# A helical minibinder against a methylesterase surface

The binder covers a patch of helices and loops on protein-glutamate methylesterase/protein-glutamine glutaminase, where a phenylalanine, valines and leucines lie among polar and charged side chains. Every binding effect described here, like every structure, is predicted by computation and has not been measured.

Target sequence: MVKVIIIDDSVFMRRVIRDILTKNGIEVIAEGENGFVGLKYILELNPDVVLLDIEMPVLTGLDTLALIMKKKPTPVIMFSTLTKEGANVTMEALKLGAVDFLHKPNNSLEIHNIEEVLVEKINTAAKANIKKAQGSGRKKTLNSNTQNKLTLLGEVNKICVIGCSTGGPKALTNIFENLQELKEPILVVQHMPAFFTKTLAKRLDDITPYLVKEGEDNEEIKKGVVYLAPGDYHMIVEEQRGKFFLRLNKQPAIHGCRPAVDPLFKSVAPIFKDRVLGCILTGMGKDGTEGCEAIKGYGGKVYVESEETCTIYGMPKQVVERNLADKIVPINLFADEIRDFLK

Starting binder: MKEEKDEKEIKEIIWDVMRDLLDKSTEDFKRATEYFFKIYKTIVENLEELKEKYKGKTLAEIFEEVFKEYMSFYEDELPIIIKKSREFFKRRRK

A model of the two together, with the target as the first chain:
């Protein structure tokens, strides 16, 4: 039975969450009305997962998360608002070691809608591989982060496509911090809602000398650019007159996700054939497995993140169990492998 | 921007004091958090006035002065928390 501590200053919110979790066989072993009380319970009771509100007076969710990760690293899911401000704070939380987030409901209808997602995220987070925080985000790869980054000229020859979920932002940050030049396009699906994907793209762009942006519908794919699928859209690639374009659509969610990895990977496989590198990083579920089959079927290569570096060894595990992985790569070496393929 | 740095420093002082109180009962700890949050708000809301009043003192010293004044009203209610907090500030001044 998964043991949870809730940290939220709202009595109402704690009751709603407790009722949902208890109904679904998850034990709420304590509730903290603030971060200090919550930390004390964490130290005493050693929960499997902590649900942590971002917006608390005085000692905020970020303050509290920092204390948890310093004193007793534990899987933390952040409750965030679905706004630009909430997305920014959530990205900071993920950087500090939170494993996931969920948007807070504003009314009774939204409460009902979060039940299944909340339970799934808790059960996933309870399995997370939490390492002691290195905390030394030595982001000294200070780049000339100009918004006028130039695209490379020439015909796109190779393509790298990346799929990830829980723990993905940290994994992507690691890759792009260590990938200092880019000769071909990279397309990324991170399971993440709208606003959050835009914020993630901006933060990745801040740490790279090349452009990282959200993909736009009907945009031509350029060498040396990273494109993130926007939240709430599927993103695929289409060839037209020897050029390659992003296409966005709102087809139904796949495995509960939009964007999903499978549509992107399936779209590039027949177009680029043996010039595709498919990468599956940390995340729960099996999204991307069918896409990797397509990539392999047309002669492409598939690399997966190693179990030891994954936050959640789920999506890579599915690919490995199907014998689709050409390499198993720890996250700190992934940039080198991508660079070598895209030369 | 300077205000955000001062607020962060004040929170770190509170954290340091609260760390020494982790071994106390949950009820005492909860009461301590309530009072330290009130002290925090008092300092932040009056920060410029306090800096003028205690010109030349660090934020930690200003915090200690406000703590002494505030806690004088609660000595009967929170004797253990007050005792431990005073021991903390005594150690810090060295």
């Amino acid at each position: 039975m998964v043991k949870v501590i809730i940290i939220d200053d709202s009595v109402f919110m704690r009751r709603v969450i407790r009722d949902i979790l208890t109904k679904n066989g998850i034990e709420v072993i304590a509730e903290g009305e603030n971060g200090f009380v919550g930390l004390k319970y964490i130290l005493e009771l050693n929960p499997d997962v902590v649900l942590l509100d971002i917006e608390m007076p005085v000692l905020t969710g970020l303050d509290t998360l920092a204390l948890i990760m310093k004193k007793k690293p534990t899987p933390v899911i952040m409750f965030s608002t679905l706004t630009k401000e909430g997305a920014n704070v959530t990205m900071e939380a993920l950087k500090l070691g939170a494993v996931d987030f969920l948007h807070k409901p504003n009314n009774s209808l939204e409460i009902h809608n979060i039940e299944e997602v909340l339970v799934e995220k808790i059960n996933t987070a309870a399995k997370a591989n939490i390492k002691k925080a290195q905390g030394s985000g030595r982001k000294k790869t200070l780049n000339s982060n100009t918004q006028n980054k130039l695209t490379l000229l020439g015909e796109v020859n190779k393509i790298c496509v990346i799929g990830c979920s829980t723990g993905g932002p940290k994994a992507l940050t690691n890759i792009f911090e260590n990938l200092q030049e880019l000769k071909e396009p990279i397309l990324v699906v991170q399971h993440m809602p709208a606003f959050f994907t835009k914020t993630l793209a901006k933060r990745l762009d801040d740490i790279t000398p090349y452009l990282v942006k959200e993909g736009e519908d009907n945009e031509e794919i350029k060498k040396g650019v990273v494109y993130l699928a926007p939240g709430d859209y599927h993103m695929i690639v289409e060839e037209q007159r020897g050029k390659f374009f992003l296409r966005l659509n709102k087809q139904p969610a796949i495995h509960g996700c939009r964007p999903a990895v499978d549509p992107l990977f399936k779209s590039v496989a027949p177009i680029f054939k043996d010039r595709v590198l498919g990468c599956i990083l940390t995340g729960m579920g099996k999204d991307g497995t069918e896409g990797c089959e397509a990539i392999k079927g047309y002669g492409g290569k598939v690399y997966v993140e190693s179990e030891e570096t994954c936050t959640i060894y789920g999506m890579p595990k599915q690919v490995v169990e199907r014998n689709l992985a050409d390499k198993i790569v720890p996250i700190n070496l992934f940039a080198d492998e991508i660079r070598d393929f895209l030369k | 921007m300077k205000e955000e740095k001062d607020e962060k420093e004040i929170k770190e002082i509170i954290w340091d004091v609260m760390r020494d109180l982790l071994d106390k009962s949950t009820e005492d700890f909860k009461r301590a958090t309530e009072y330290f949050f009130k002290i925090y708000k008092t300092i932040v809301e009056n920060l410029e006035e306090l800096k003028e009043k205690y010109k030349g003192k660090t934020l930690a010293e200003i915090f200690e002065e406000v703590f002494k004044e505030y806690m004088s009203f609660y000595e009967d209610e929170l004797p253990i928390i007050i005792k431990k907090s005073r021991e903390f500030f005594k150690r810090r001044r060295k």

Each design makes one substitution in the best design so far and is compared with it. A substitution is carried forward only if it scores higher.

## The binder's loop and the contact at target Asn34

K24L scores far below the starting design. Binder Lys24, in the loop between helices 1 and 2, hydrogen bonds through its backbone to target Lys40. Leucine could in principle do the same, and the variant has no reliable pose, so the contacts do not explain the drop.

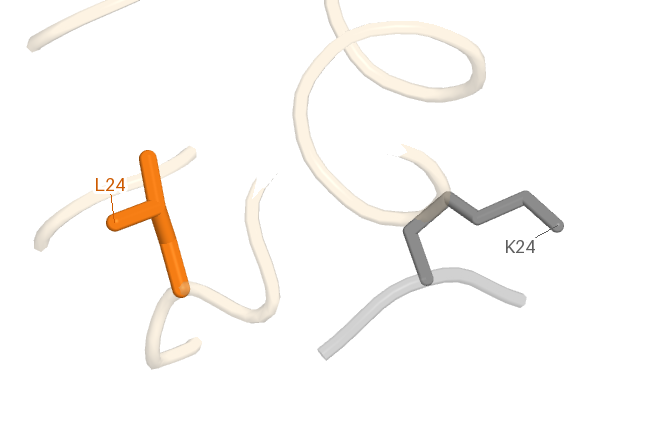
K24L overlaid on the earlier pose, with the old side chain gray and the new one orange; target residues, blue in close-ups, are too distant to appear here. Throughout, dashed lines are the polar contacts of just the one model drawn; a bond that most other predictions lack is treated as absent in the text.

T33N is predicted to weaken binding greatly. On binder helix 2, Thr33 hydrogen bonds to target Asn34 and rests against Phe36. The variant's placement is uncertain, but asparagine, though also polar, may have the wrong shape to do both jobs.

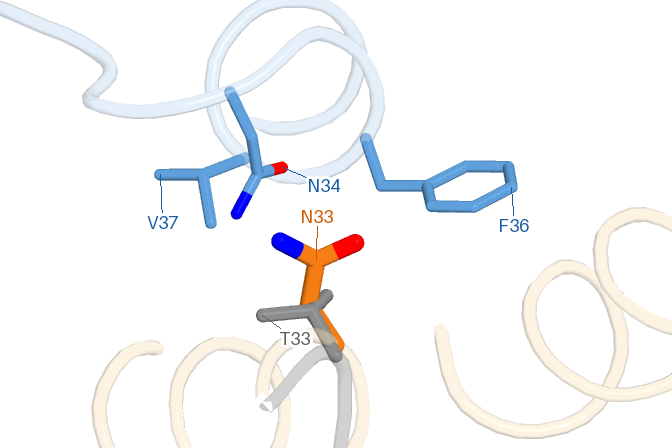
T33N overlaid on the earlier pose, with target Asn34, Phe36 and Val37.

With T33V, predicted binding is also much weaker, and no dependable pose emerges. Valine nearly matches threonine in shape but has a methyl in place of the hydroxyl, which suggests that the hydrogen bond to target Asn34 matters.

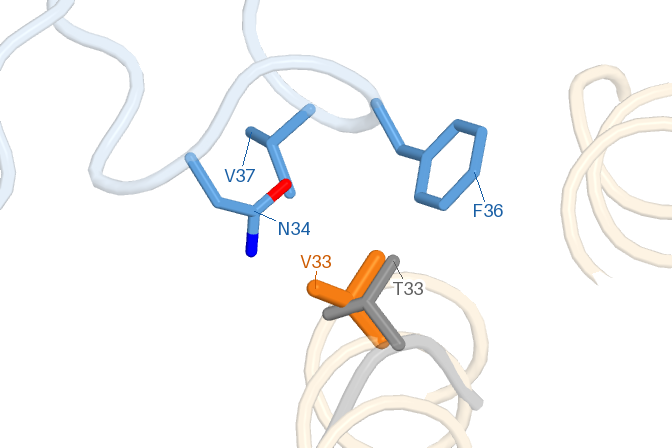
T33V on the earlier pose, beside target Asn34, Phe36 and Val37.

## Around target Val58 and the edges of the patch

F37M comes out behind in the prediction. Phe37, on binder helix 2, lies against target Asn34, Phe36, Val58 and Leu59. A flexible methionine probably fills this space less well than a broad ring, although its contacts cannot be assigned.

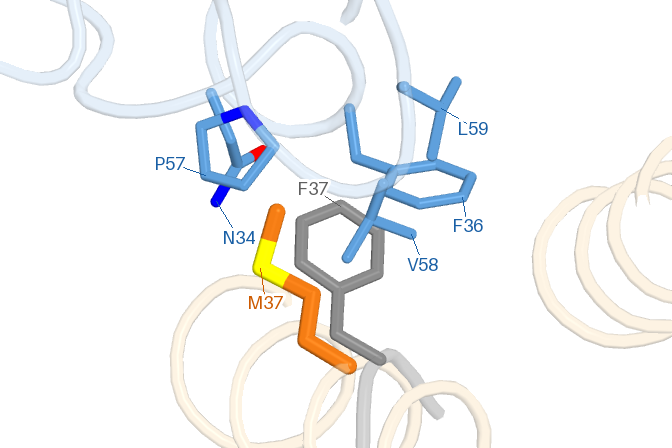
F37M among target Asn34, Phe36, Pro57, Val58 and Leu59.

K11H scores below the starting design. From binder helix 1, Lys11 hydrogen bonds to the backbone of target Val58 and lies against Asp63, forming a salt bridge. The new pose is uncertain, but a shorter, mostly neutral histidine seems unlikely to reproduce that arrangement.

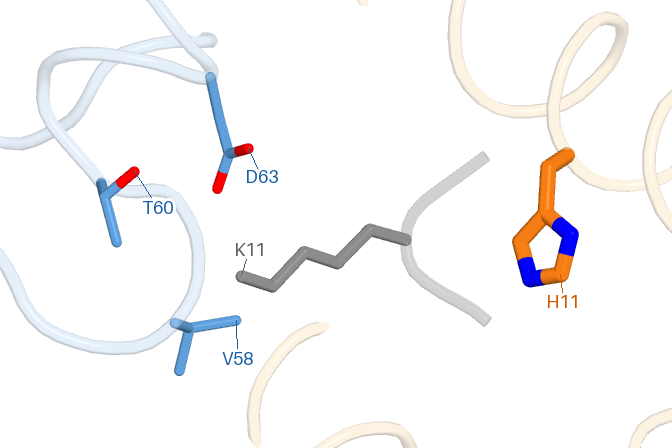
K11H overlaid on the earlier pose, with target Val58, Thr60 and Asp63.

Predicted binding is weaker with D23T. Asp23, in the binder's loop, has no consistent contact with the target, and the variant cannot be placed reliably. The contacts leave this result unexplained.

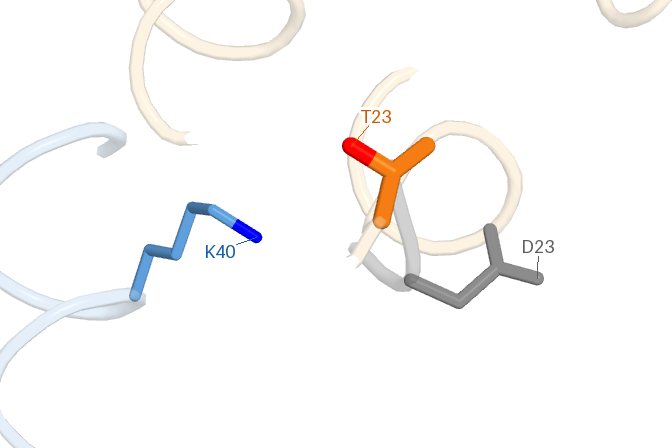
D23T on the earlier pose, near target Lys40.

Y40M falls far behind in the prediction. Tyr40 of binder helix 2 leans on target Val58, while the methionine variant has no well-defined pose. The flat ring may cover that valine in a way a narrow side chain cannot.

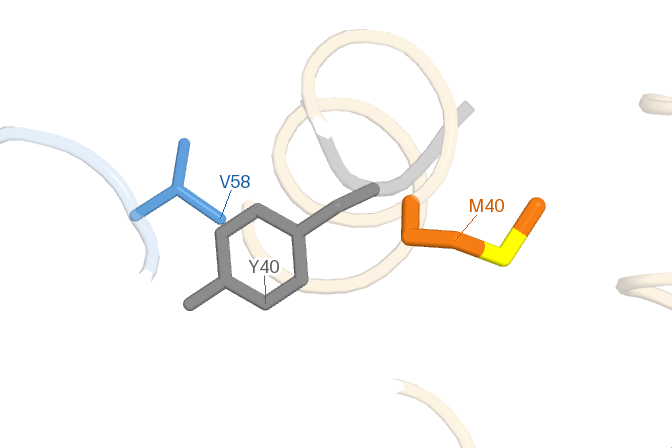
Y40M overlaid on the earlier pose, beside target Val58.

## The surface around target Phe36

K30N is predicted to weaken binding. Lys30, on binder helix 2, lies along target Glu33 and Val37. Asparagine lacks both the long hydrocarbon stem and a positive charge to complement the glutamate. Either loss could matter, though the variant's pose is too uncertain to tell.

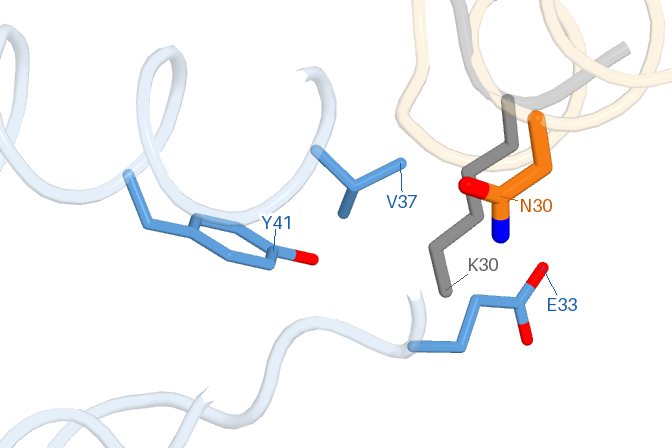
K30N with target Glu33, Val37 and Tyr41.

F29E scores far below the starting design. Phe29, also on binder helix 2, sits against target Phe36, Val37 and Lys40. No trustworthy pose is found for glutamate, and the cost of burying its charge probably outweighs any attraction to the lysine.

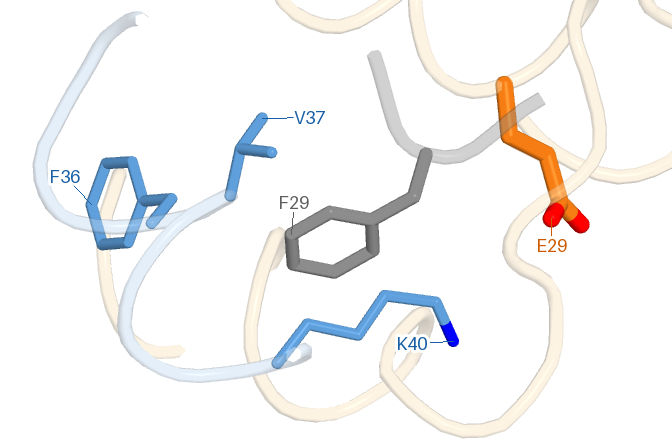
F29E on the earlier pose, with target Phe36, Val37 and Lys40.

W15I comes out ahead in the prediction and is carried forward. On binder helix 1, Trp15 touches target Phe36, Leu39, Leu67 and Lys71, whereas Ile15 settles against Phe36 and Leu59. Binder Lys30 also loses its contact with target Glu33. A compact hydrophobic side chain may fit this spot better than the bulky indole, even with less reach.

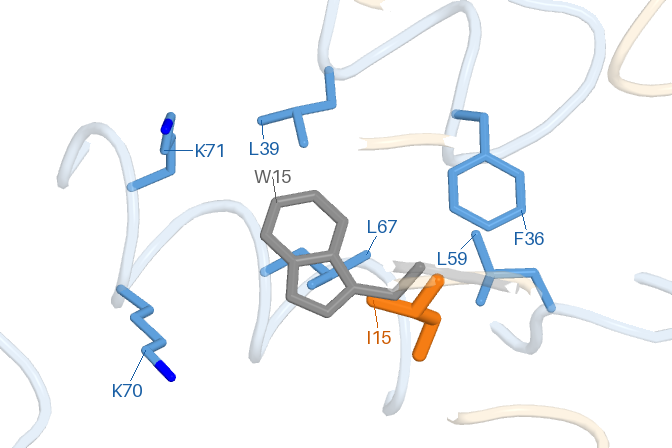
W15I among target Phe36, Leu39, Leu59, Leu67, Lys70 and Lys71.

F37I scores far below the best design so far, which now carries Ile15. The ring of binder Phe37 spans target Asn34, Phe36, Val58 and Leu59, and without it the pose is again uncertain. Hydrophobic character alone appears insufficient here.

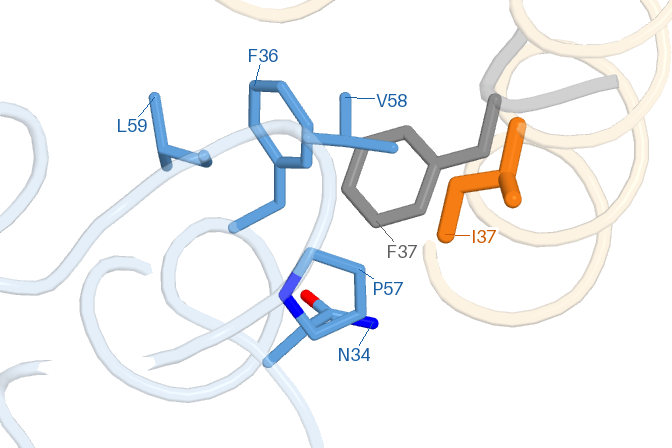
F37I with target Asn34, Phe36, Pro57, Val58 and Leu59.

## The binder's loop and the flank near target Phe196

K24L, this time alongside Ile15, is predicted to strengthen binding and is kept. Binder Leu24 makes the same backbone hydrogen bond to target Lys40 as lysine does, and the pose shifts, but no new contact at this position explains the gain. Since the same substitution scores far lower alongside Trp15, its effect evidently depends on the rest of the binder.

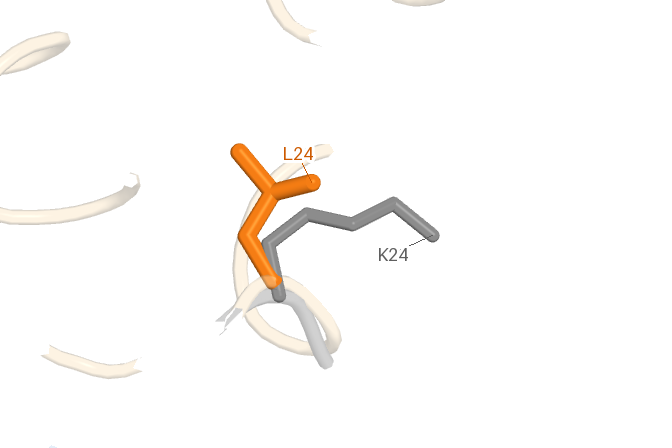
K24L with the old binder overlaid on the new pose and no target residue near enough to draw.

With I39L, predicted binding is much weaker than for the Ile15 and Leu24 design. In that design's pose, Ile39 on binder helix 2 meets target Phe196. Leu39 makes no lasting target contact and the binder shifts, so the branching of the side chain may matter even at equal size.

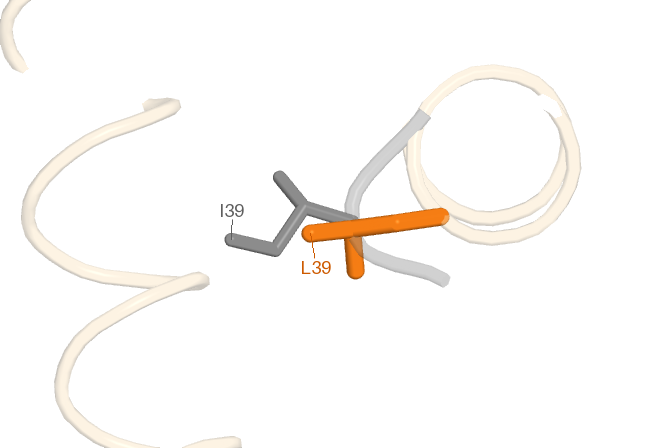
I39L with the old binder overlaid on the new pose and no target residue within drawing range.

T42Q comes out far behind in the prediction. Thr42, a turn further along binder helix 2, rests on target Phe195 and Phe196. Gln42 holds neither contact, the pose moves, and binder Lys41 comes away from target Val58. The longer polar side chain probably suits those rings poorly.

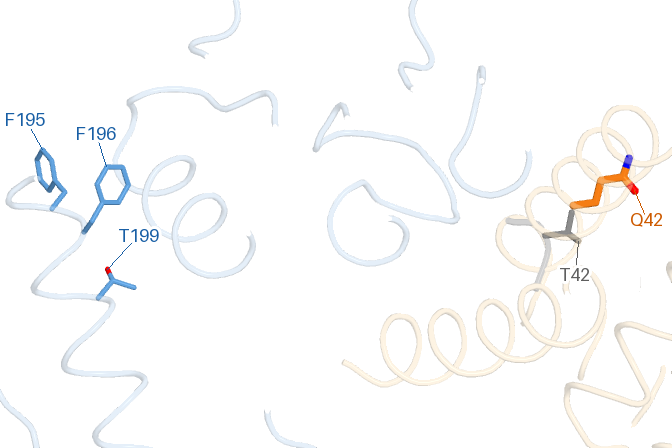
T42Q beside target Phe195, Phe196 and Thr199.

## Helix 1 opposite target Lys71

R19L scores far above the best design so far and joins Ile15 and Leu24. Binder Arg19 places a positive charge near target Lys71, whereas Leu19 only grazes target Leu39 and Leu67 in a shifted pose. With so little new packing at this position, relief of charge repulsion is a plausible reason for the gain.

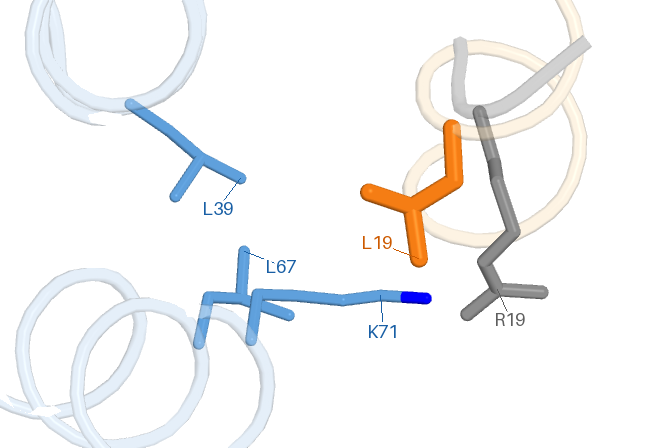
R19L with target Leu39, Leu67 and Lys71.

## The middle of helix 2

T33F is predicted to weaken binding sharply relative to the design carrying Leu19. Binder Phe33 touches target Asn34 and Phe36 but gives up threonine's hydrogen bond. Binder Phe37 also loses target Asn34 and Phe36, and binder Lys41 loses target Val58. The added ring seems to crowd out its neighbor.

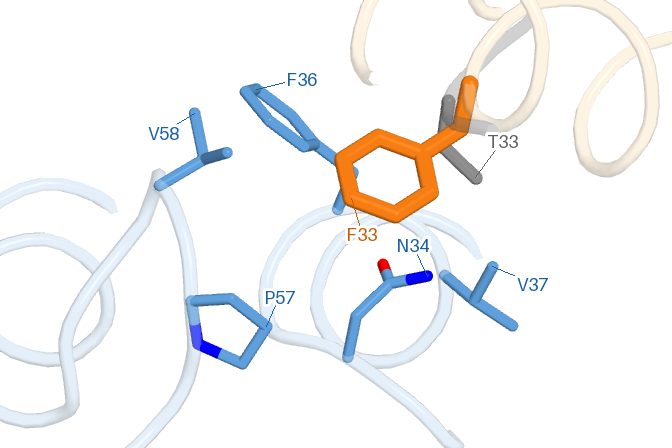
T33F among target Asn34, Phe36, Val37, Pro57 and Val58.

F37V scores below the best design so far. Binder Phe37 here contacts target Asn34, Phe36 and Val58, while valine reaches only Val58. Binder Lys11 also stops packing against target Asp63, and binder Thr33 loses its hydrogen bond to target Asn34. The ring may therefore help seat other parts of the interface.

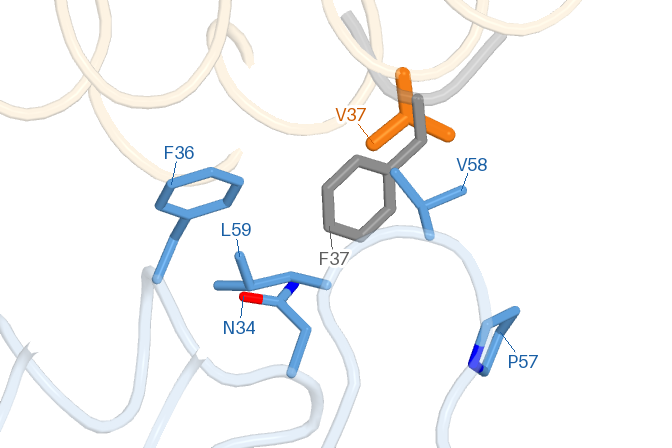
F37V with target Asn34, Phe36, Pro57, Val58 and Leu59.

## The whole interface

The best design overall combines W15I, R19L and K24L. It scores far above the starting design, and its interface is predicted with confidence.

Final binder: MKEEKDEKEIKEIIIDVMLDLLDLSTEDFKRATEYFFKIYKTIVENLEELKEKYKGKTLAEIFEEVFKEYMSFYEDELPIIIKKSREFFKRRRK

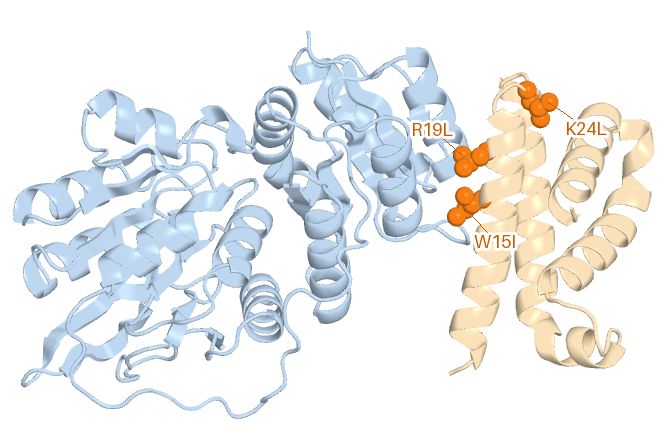
The final complex, with the target pale blue, the binder pale orange and the side chains that differ from the start as orange spheres.

The predictions favor a binder that surrounds target Phe36 with hydrophobic side chains, here Ile14, Ile15, Met18, Phe29 and Phe37. Aromatic rings at binder positions 29, 37 and 40 outscore every replacement tried, with Phe37 and Tyr40 covering target Val58. Position 15 does better with isoleucine than with tryptophan.

The favored polar contacts are specific: a small hydroxyl-bearing threonine at binder position 33 for target Asn34, and a long, positive lysine at 11 for target Asp63 and the Val58 backbone. The backbone at binder positions 22 and 24 holds target Lys40, with leucine at 24 favored alongside Ile15 but not Trp15. Binder Asp23, Lys30, Ile39 and Thr42 each outscore the one alternative tried, although of these only Lys30 appears in the final interface.

The predictions argue against a positive charge at binder position 19 facing target Lys71, where leucine does much better. They also disfavor an acid at 29, a non-aromatic side chain at 37 or 40, and either added bulk or loss of the hydroxyl at 33.